The target was a NUDIX hydrolase from Pseudodonghicola. Its site lay mostly on β-strands, where aliphatic side chains sat among charged ones, notably arginines.

Target sequence: MSGKNGKPRKQYGALPFIQVGGKLRVVLITSRTHQNWIFPKGNRVPGRSGADSALQEAREEAGVIGRRWGRMKLRGIVDHPDGKIDLTLYPMRVERLRTSWPEAHQRRRVLVSVCEGEKLLTFKASRRMLRQWAAHFRNLPAEAGGGLSRSRSSQDSRARSGCR

Starting nanobody (VHH): QVQLVESGGGLVQAGGSLRLSCAASRSVSKFVYMGWYRQAPGKQRELVADILILGGTSYADSVKGRFTIARDNAKNTAYLQMNSLKPEDTAVYYCNAFELENLDKGLWGQGTQVTVSS

Backbone model:
């Protein structure tokens, strides 16, 4: 159902990502009620910003510890059967993954390539936001100096999953 | 300083088998990612197979059906079983891993030579 005023209810989530094995990868979880594959998200926490609320949801729902990546945010309307959601996602660089976290018993968690994430994500809006962020990330210049380096793979192996 | 140590390389005839191992030089947090790469003389390093603790495995097309990656989570070790070896599999094989509690920097081994004679 939509919010009380007929407007989509607002939610705030993280897009947790990391580059390992030459591939850009994301953390996804299942929703509790319908077992949809989603990014961690929730209502705004009173007294906290949307971005801080998103980082908290990543910690609580997905066991992800990390930092917001820059100032970018992604927005879309999720057409959920129970009502529309006005979702804002904040890209989040994953620094650690916990083996024990508050909602571990209620949700599955995966770390997958962008391509596999697009196949798993239930909602079109979430897939679009992932594509938008992945395109943005691929166009960033390599970091200079003692920062982390980002490599581009010239090889794109999709044989098992059909992903490129 | 933590390093990855590869073992199990050597010389083998075409059609033969080898099993490579990769482990940390000392105790570290569990690896979320472990991958095998190879580099033949004059060629770029290429991914051979990898495995995620929170996901599945993947393989290069050239090794599918012949190579199997596995891991022992208790020992924090990856294995690459290489069957039906061909001369074109000749390369230095490298292990790469990322720690679950420190995903900012990957670890690499120094490599182990695999030579497949015709």
């Amino acid at each position: 159902m939509s919010g009380k005023n007929g407007k989509p209810r607002k939610q705030y989530g993280a897009l947790p990502f990391i580059q390992v094995g030459g591939k850009l990868r994301v953390v996804l979880i299942t929703s509790r009620t319908h077992q949809n594959w989603i990014f961690p998200k929730g209502n705004r926490v009173p007294g906290r910003s949307g971005a801080d609320s998103a980082l908290q949801e990543a910690r609580e729902e997905a066991g992800v510890i990390g930092r917001r990546w820059g100032r970018m945010k992604l927005r879309g309307i999720v057409d959920h059967p129970d009502g529309k959601i006005d979702l804002t996602l904040y890209p989040m660089r994953v620094e650690r993954l916990r083996t024990s976290w508050p909602e571990a018993h209620q949700r599955r968690r995966v770390l997958v390539s962008v391509c596999e994430g697009e196949k798993l994500l239930t909602f079109k809006a979430s897939r679009r936001m992932l594509r938008q962020w992945a395109a943005h990330f691929r166009n960033l210049p390599a970091e200079a100096g003692g920062g982390l380096s980002r490599s581009r793979s010239s090889q794109d192996s999709r044989a098992r999953s059909g992903c490129r | 300083q933590v390093q990855l140590v590869e073992s199990g390389g050597g010389l083998v005839q075409a059609g033969g088998s080898l099993r490579l191992s990769c482990a940390a030089s000392r105790s570290v947090s569990k690896f979320v990612y472990m991958g095998w790469y190879r580099q033949a003389p004059g060629k770029q390093r290429e991914l051979v197979a990898d495995i995620l603790i929170l996901g599945g495995t993947s393989y290069a097309d050239s090794v599918k059906g012949r190579f199997t990656i596995a891991r022992d989570n208790a020992k924090n070790t990856a294995y690459l079983q290489m069957n039906s070896l061909k001369p074109e599999d000749t390369a230095v094989y490298y292990c790469n891993a990322f720690e679950l509690e420190n995903l900012d920097k990957g670890l690499w081994g120094q490599g182990t030579q695999v030579t497949v004679s015709s």

All structures and outcomes here were computed, and none was checked by experiment. Numbering runs sequentially along each chain, and residues are the nanobody's unless marked as the target's. Each design was built on, and compared with, the best so far, called the reference.

## Design 1

With p.Tyr33Met + p.Leu54Met + p.Leu100Ile, predicted binding was far weaker. Tyr33 in CDR1 had rested against target Val20, Gly21 and Arg25, and Leu100 in CDR3 against target Leu97 and Thr99, while Leu54 in CDR2 was peripheral. The variant could not be placed reliably, leaving the cause unresolved.

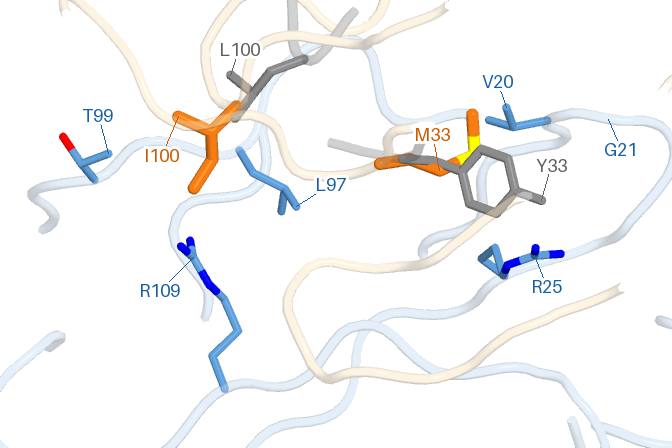
Swaps p.Leu100Ile + p.Tyr33Met (old side chains gray, new orange), with target Val20, Arg25, Leu97 and Thr99 in blue. Only one of the repeated predictions is pictured each time, with dashes for its possible hydrogen bonds; only those that persist from model to model count as bonds in the text.

## Design 2

The swap p.Leu100Met was predicted to strengthen binding. Like leucine, methionine lay against target Leu97 and Thr99 and kept a backbone hydrogen bond to the former. The nanobody shifted, and Glu101 gained packing against target Arg98. The flexible, unbranched side chain may have let CDR3 settle better. This became the reference.

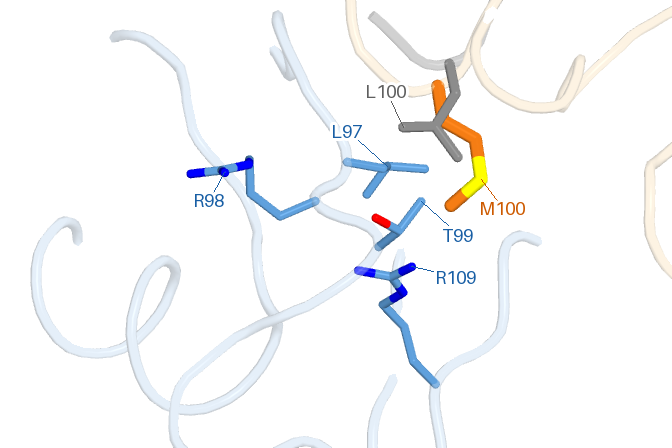
Swap p.Leu100Met with target Leu97, Arg98 and Thr99.

## Design 3

Predicted affinity decreased sharply with p.Tyr33Phe + p.Leu52His + p.Tyr59Ala + p.Leu103Ala. Leu103 in CDR3 had nestled among target Ile18 and Val94 through Leu97, a surface alanine is too small to cover. That loss was a plausible cause, but no dependable complex emerged, and Tyr33 and Leu52 had also contacted the target.

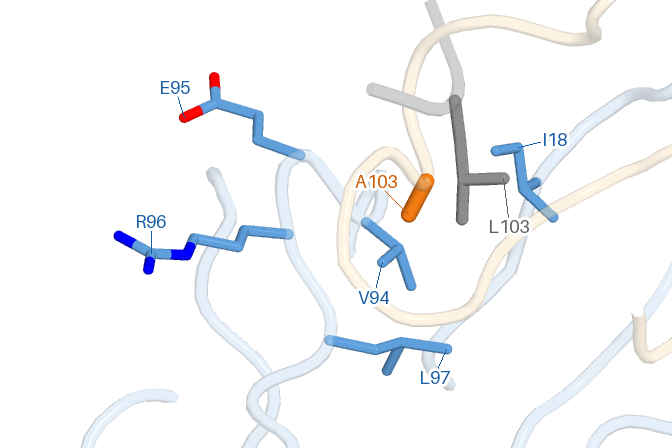
Swap p.Leu103Ala with target Ile18 and Val94 through Leu97.

## Design 4

The set p.Ser58Arg + p.Phe98Arg + p.Leu103Trp was predicted to destabilize the complex greatly. Phe98 in CDR3 had covered target Val20, and Ser58 in CDR2 had grazed target Lys23. Arginines may have suited neither the nonpolar neighbor nor the positive one, and tryptophan may have crowded position 103. No trustworthy structure was available to check this.

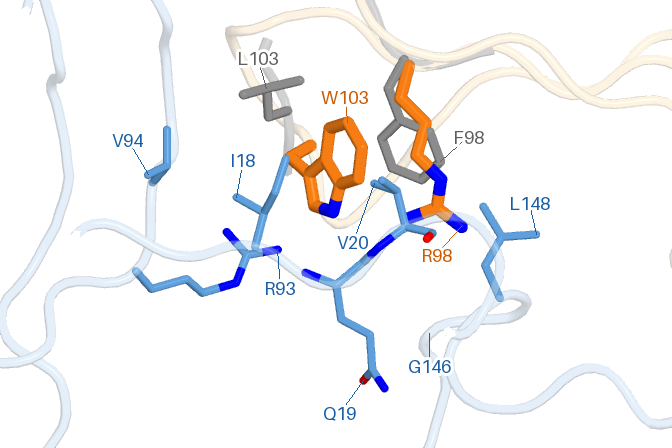
Swaps p.Leu103Trp + p.Phe98Arg overlaid on the reference pose, with target Ile18, Val20, Arg93 and Val94.

## Design 5

For p.Tyr59Ser + p.Met100Tyr + p.Asn102Lys + p.Asp104Leu, predicted binding was weaker. Tyr100 kept the backbone hydrogen bond but lost methionine's contact with target Thr99. Leu104 removed a like-charge pairing with target Glu95 and lay against it, while Leu103 lost its packing there. Target Arg164 gained a salt bridge to Asp61 but also an unfavorable neighbor in Lys64. The losses apparently outweighed the gains.

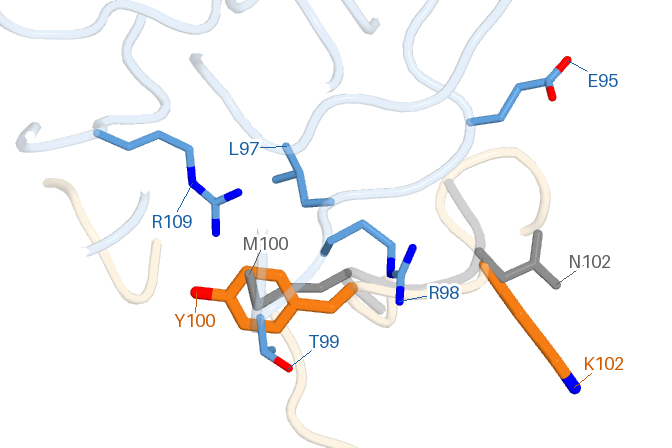
Swaps p.Met100Tyr + p.Asn102Lys with target Glu95, Leu97 and Thr99.

## Design 6

Alone, p.Ser58Asn left predicted affinity essentially unchanged. Both small polar side chains only brushed target Lys23, and Leu54 lost a contact with target Val110 at no evident cost. The swap was not kept.

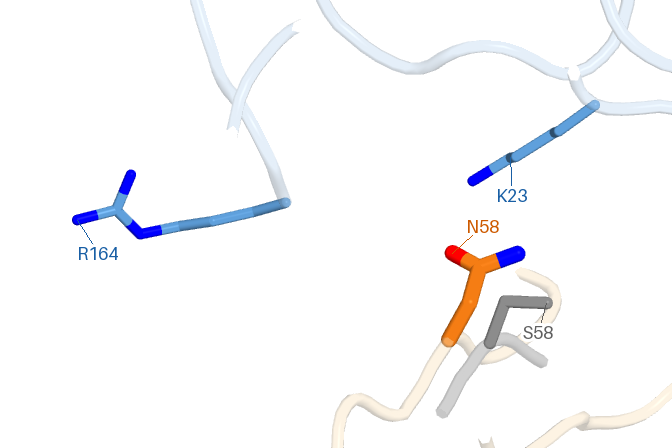
Swap p.Ser58Asn with target Lys23 and Arg164.

## Design 7

The combination p.Tyr33Leu + p.Asp50Ser + p.Asn102Val was far inferior by the score. In the reference, Tyr33 covered target Val20 and Gly21, whereas Asp50 and Asn102 made only glancing contacts. Disturbed packing at position 33 was one possibility, though the variant's placement was too uncertain to tell.

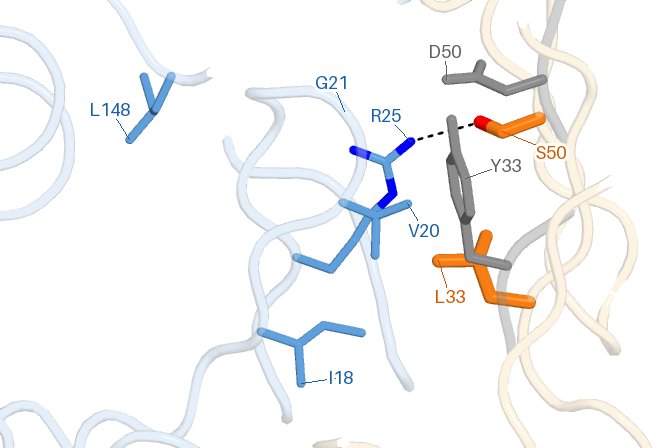
Swaps p.Tyr33Leu + p.Asp50Ser with target Val20, Gly21 and Arg25.

## Design 8

Predicted affinity increased with p.Lys30Pro + p.Gly56Asn + p.Ser58Asn + p.Gly106Pro. Pro30 in CDR1 skimmed target Thr99, and the other three made no consistent contact. As the nanobody moved, Val32, Leu52 and Leu54 lost packing, so the contacts did not explain the gain. Prolines may have stiffened the loops. All four swaps entered the reference.

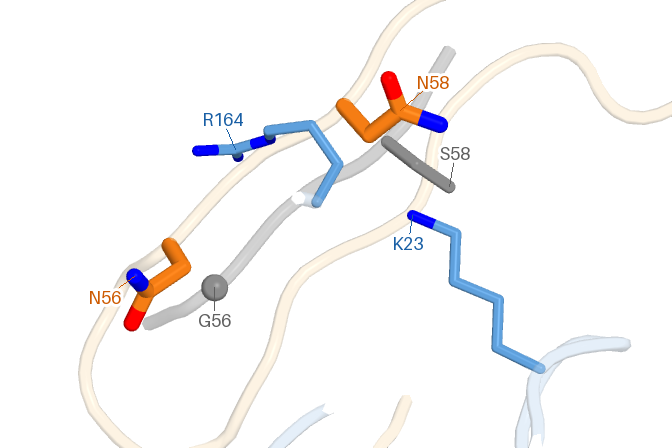
Swaps p.Ser58Asn + p.Gly56Asn with target Lys23 and Arg164.

## Design 9

Together, p.Val32Leu + p.Tyr33Ile + p.Lys105Asp were predicted to stabilize the complex. Where valine had hardly reached target Leu111, the longer Leu32 in CDR1 met both it and target Leu97. Ile33 held target Val20, and framework Leu47 now lay against target Gly21. Asp105 had no steady partner.

In the shifted pose, Asp50 formed a salt bridge with target Arg25 and Leu52 leaned on the same arginine, although Leu103 and Asp104 lost packing with target Leu97 and Glu95, respectively. Better nonpolar fit and charge pairing probably contributed, but no swap was isolated. All three were carried forward.

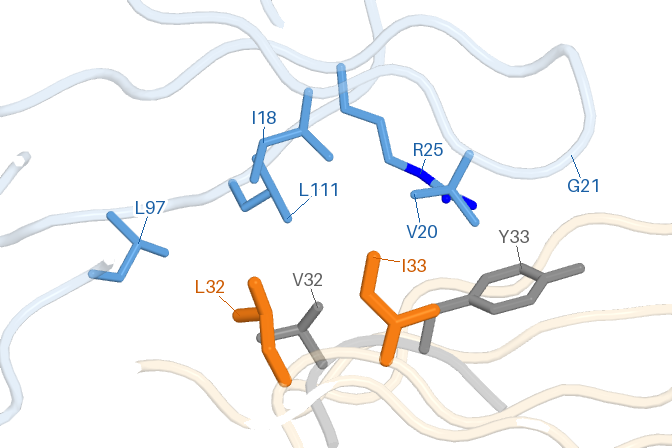
Swaps p.Tyr33Ile + p.Val32Leu with target Val20, Arg25, Leu97 and Leu111.

## Design 10

The single swap p.Leu52Arg was predicted to weaken binding severely. Leu52 in CDR2 had sat against target Arg25 and Leu111, and its replacement left no credible binding mode. A positive charge was probably unwelcome between an arginine and a nonpolar side chain.

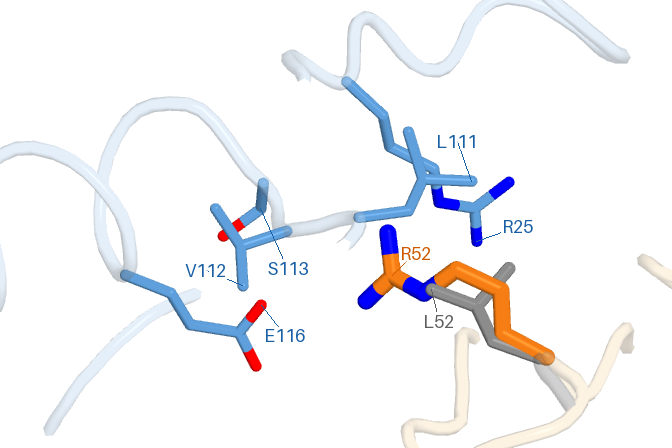
Swap p.Leu52Arg overlaid on the reference pose, with target Arg25 and Leu111.

## Design 11

Predicted binding was much weaker for p.Asp50Thr + p.Leu52Met + p.Phe98Pro + p.Asn102Asp. Threonine could not reproduce the salt bridge to target Arg25, and proline removed the ring that had covered target Val20, perhaps also distorting the backbone. Without a reliable structure, both explanations remained tentative.

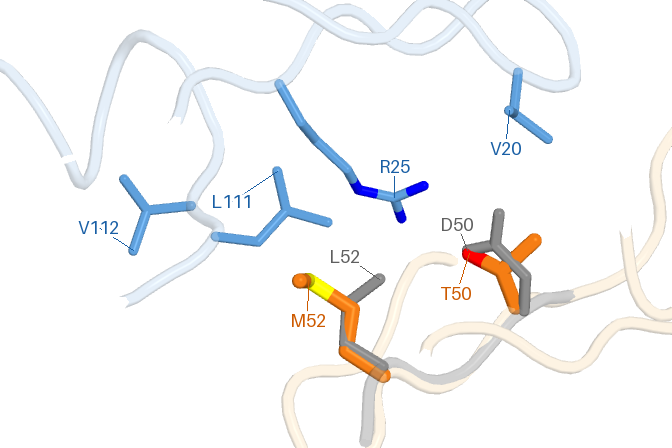
Swaps p.Leu52Met + p.Asp50Thr overlaid on the reference pose, with target Val20, Arg25 and Leu111.

## Design 12

By the score, p.Asp50Glu + p.Met100Leu + p.Leu103Phe was greatly inferior. Although each swap kept its chemical class, no convincing complex formed. Glutamate may have been too long for the pairing with target Arg25, or phenylalanine too bulky beside target Val94. The return to Leu100 also reversed an earlier improvement.

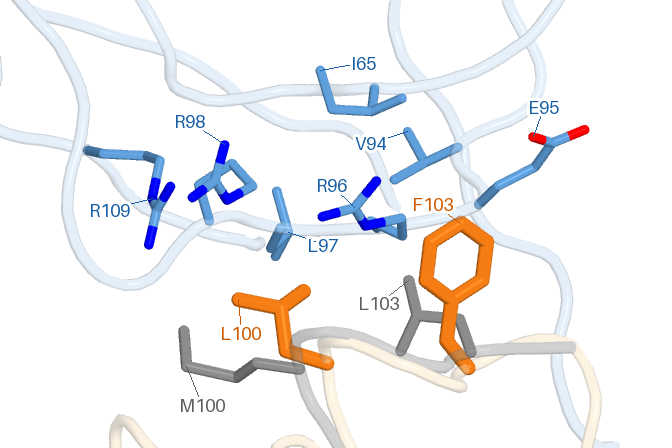
Swaps p.Leu103Phe + p.Met100Leu overlaid on the reference pose, with target Val94 through Arg98.

## Design 13

With p.Phe98Val + p.Glu101Met + p.Asp104Asn, predicted affinity decreased steeply. Glu101 had formed salt bridges with target Arg96 and Arg98, and Asp104 with target Arg93. Neutralizing both CDR3 acids while shrinking the cover over target Val20 plausibly explained why the nanobody found no settled position.

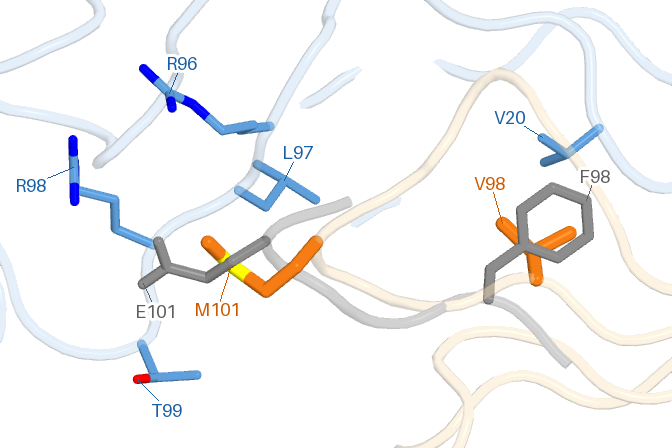
Swaps p.Glu101Met + p.Phe98Val with target Val20, Arg96 and Arg98.

## Design 14

The swaps p.Leu32Asp + p.Ile33Glu + p.Leu52Phe + p.Leu54Ile were predicted to destabilize the complex heavily. Leu32 and Ile33 had faced target Leu97, Leu111 and Val20. Burying carboxylates on that nonpolar patch would likely be costly despite nearby arginines, though the variant's geometry was unresolved.

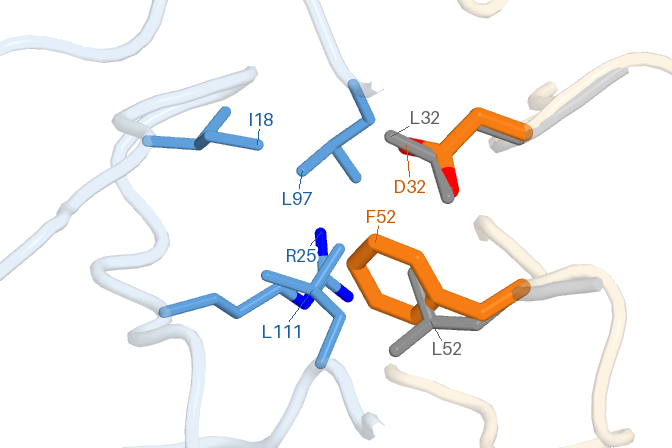
Swaps p.Leu32Asp + p.Leu52Phe overlaid on the reference pose, with target Arg25, Leu97 and Leu111.

## Design 15

Combining p.Ile33Leu + p.Asp50Pro + p.Glu101Gly made predicted binding far weaker. The acids that had paired with target Arg25, Arg96 and Arg98 were gone, and the side chain facing target Val20 was reshaped. No clear binding mode remained, perhaps because of the lost charges.

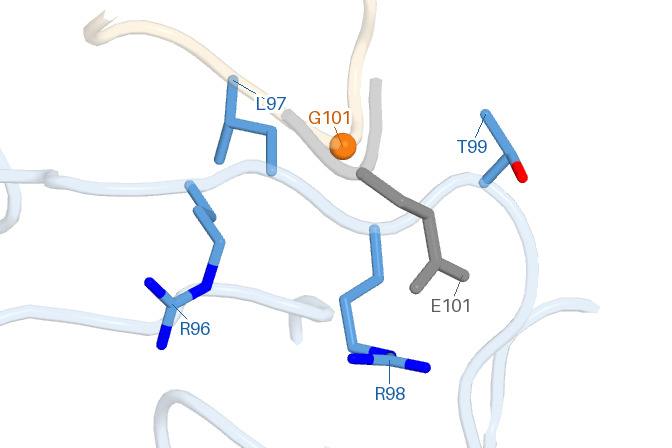
Swap p.Glu101Gly with target Arg96 through Thr99.

## Design 16

On its own, p.Glu101Thr was predicted to weaken binding greatly. Glutamate had bridged target Arg96 and Arg98 and hydrogen-bonded to target Thr99. Short, neutral threonine merely grazed target Arg96 and Leu97. The nanobody shifted, parting Met100 from target Thr99 and Leu103 from target Arg96, which suggested that Glu101 also held its neighbors in place.

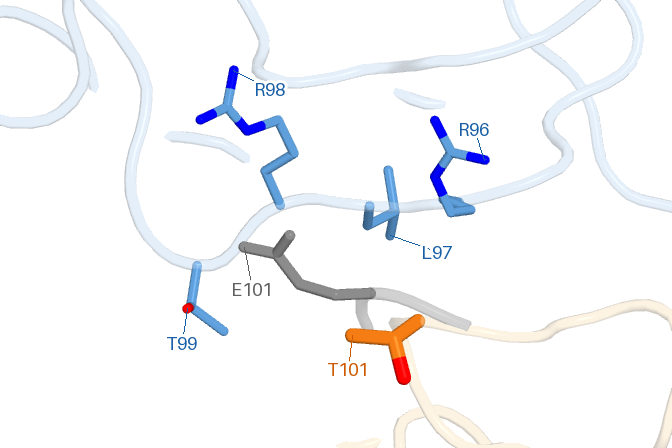
Swap p.Glu101Thr with target Arg96 through Thr99.

## Overall result

Design 9 was the best, with far stronger predicted binding than the start and a confidently modelled interface. It carried p.Lys30Pro + p.Val32Leu + p.Tyr33Ile + p.Gly56Asn + p.Ser58Asn + p.Leu100Met + p.Lys105Asp + p.Gly106Pro.

Final sequence: QVQLVESGGGLVQAGGSLRLSCAASRSVSPFLIMGWYRQAPGKQRELVADILILGNTNYADSVKGRFTIARDNAKNTAYLQMNSLKPEDTAVYYCNAFEMENLDDPLWGQGTQVTVSS

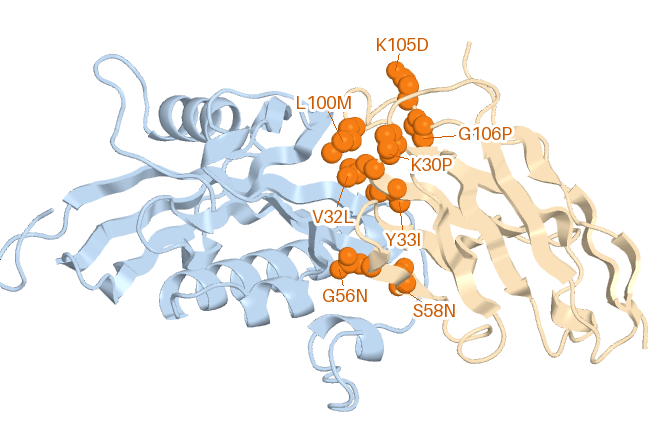
The final complex, with the target pale blue, the nanobody pale orange and side chains changed from the start as orange spheres.

The predictions favored a CDR3 lying along the target strand, with backbone hydrogen bonds from positions 100 and 103 to target Leu97 and Glu95. Single swaps gave the clearest preferences: methionine over leucine at 100, glutamate over threonine at 101 to reach target Arg96 and Arg98, and leucine over arginine at 52 beside target Arg25 and Leu111.

Less directly, they favored aliphatic Leu32 and Ile33 with aromatic Phe98 over the target's nonpolar patch, a leucine-sized residue at 103, and aspartates at 50 and 104 facing target Arg25 and Arg93. At the edge, Asn56 hydrogen-bonded to target Glu116 and Asn58 rested on target Lys23, with no individual benefit established. The predictions argued against putting charges on the nonpolar patch, removing acids paired with target arginines, and making position 103 much smaller or bulkier.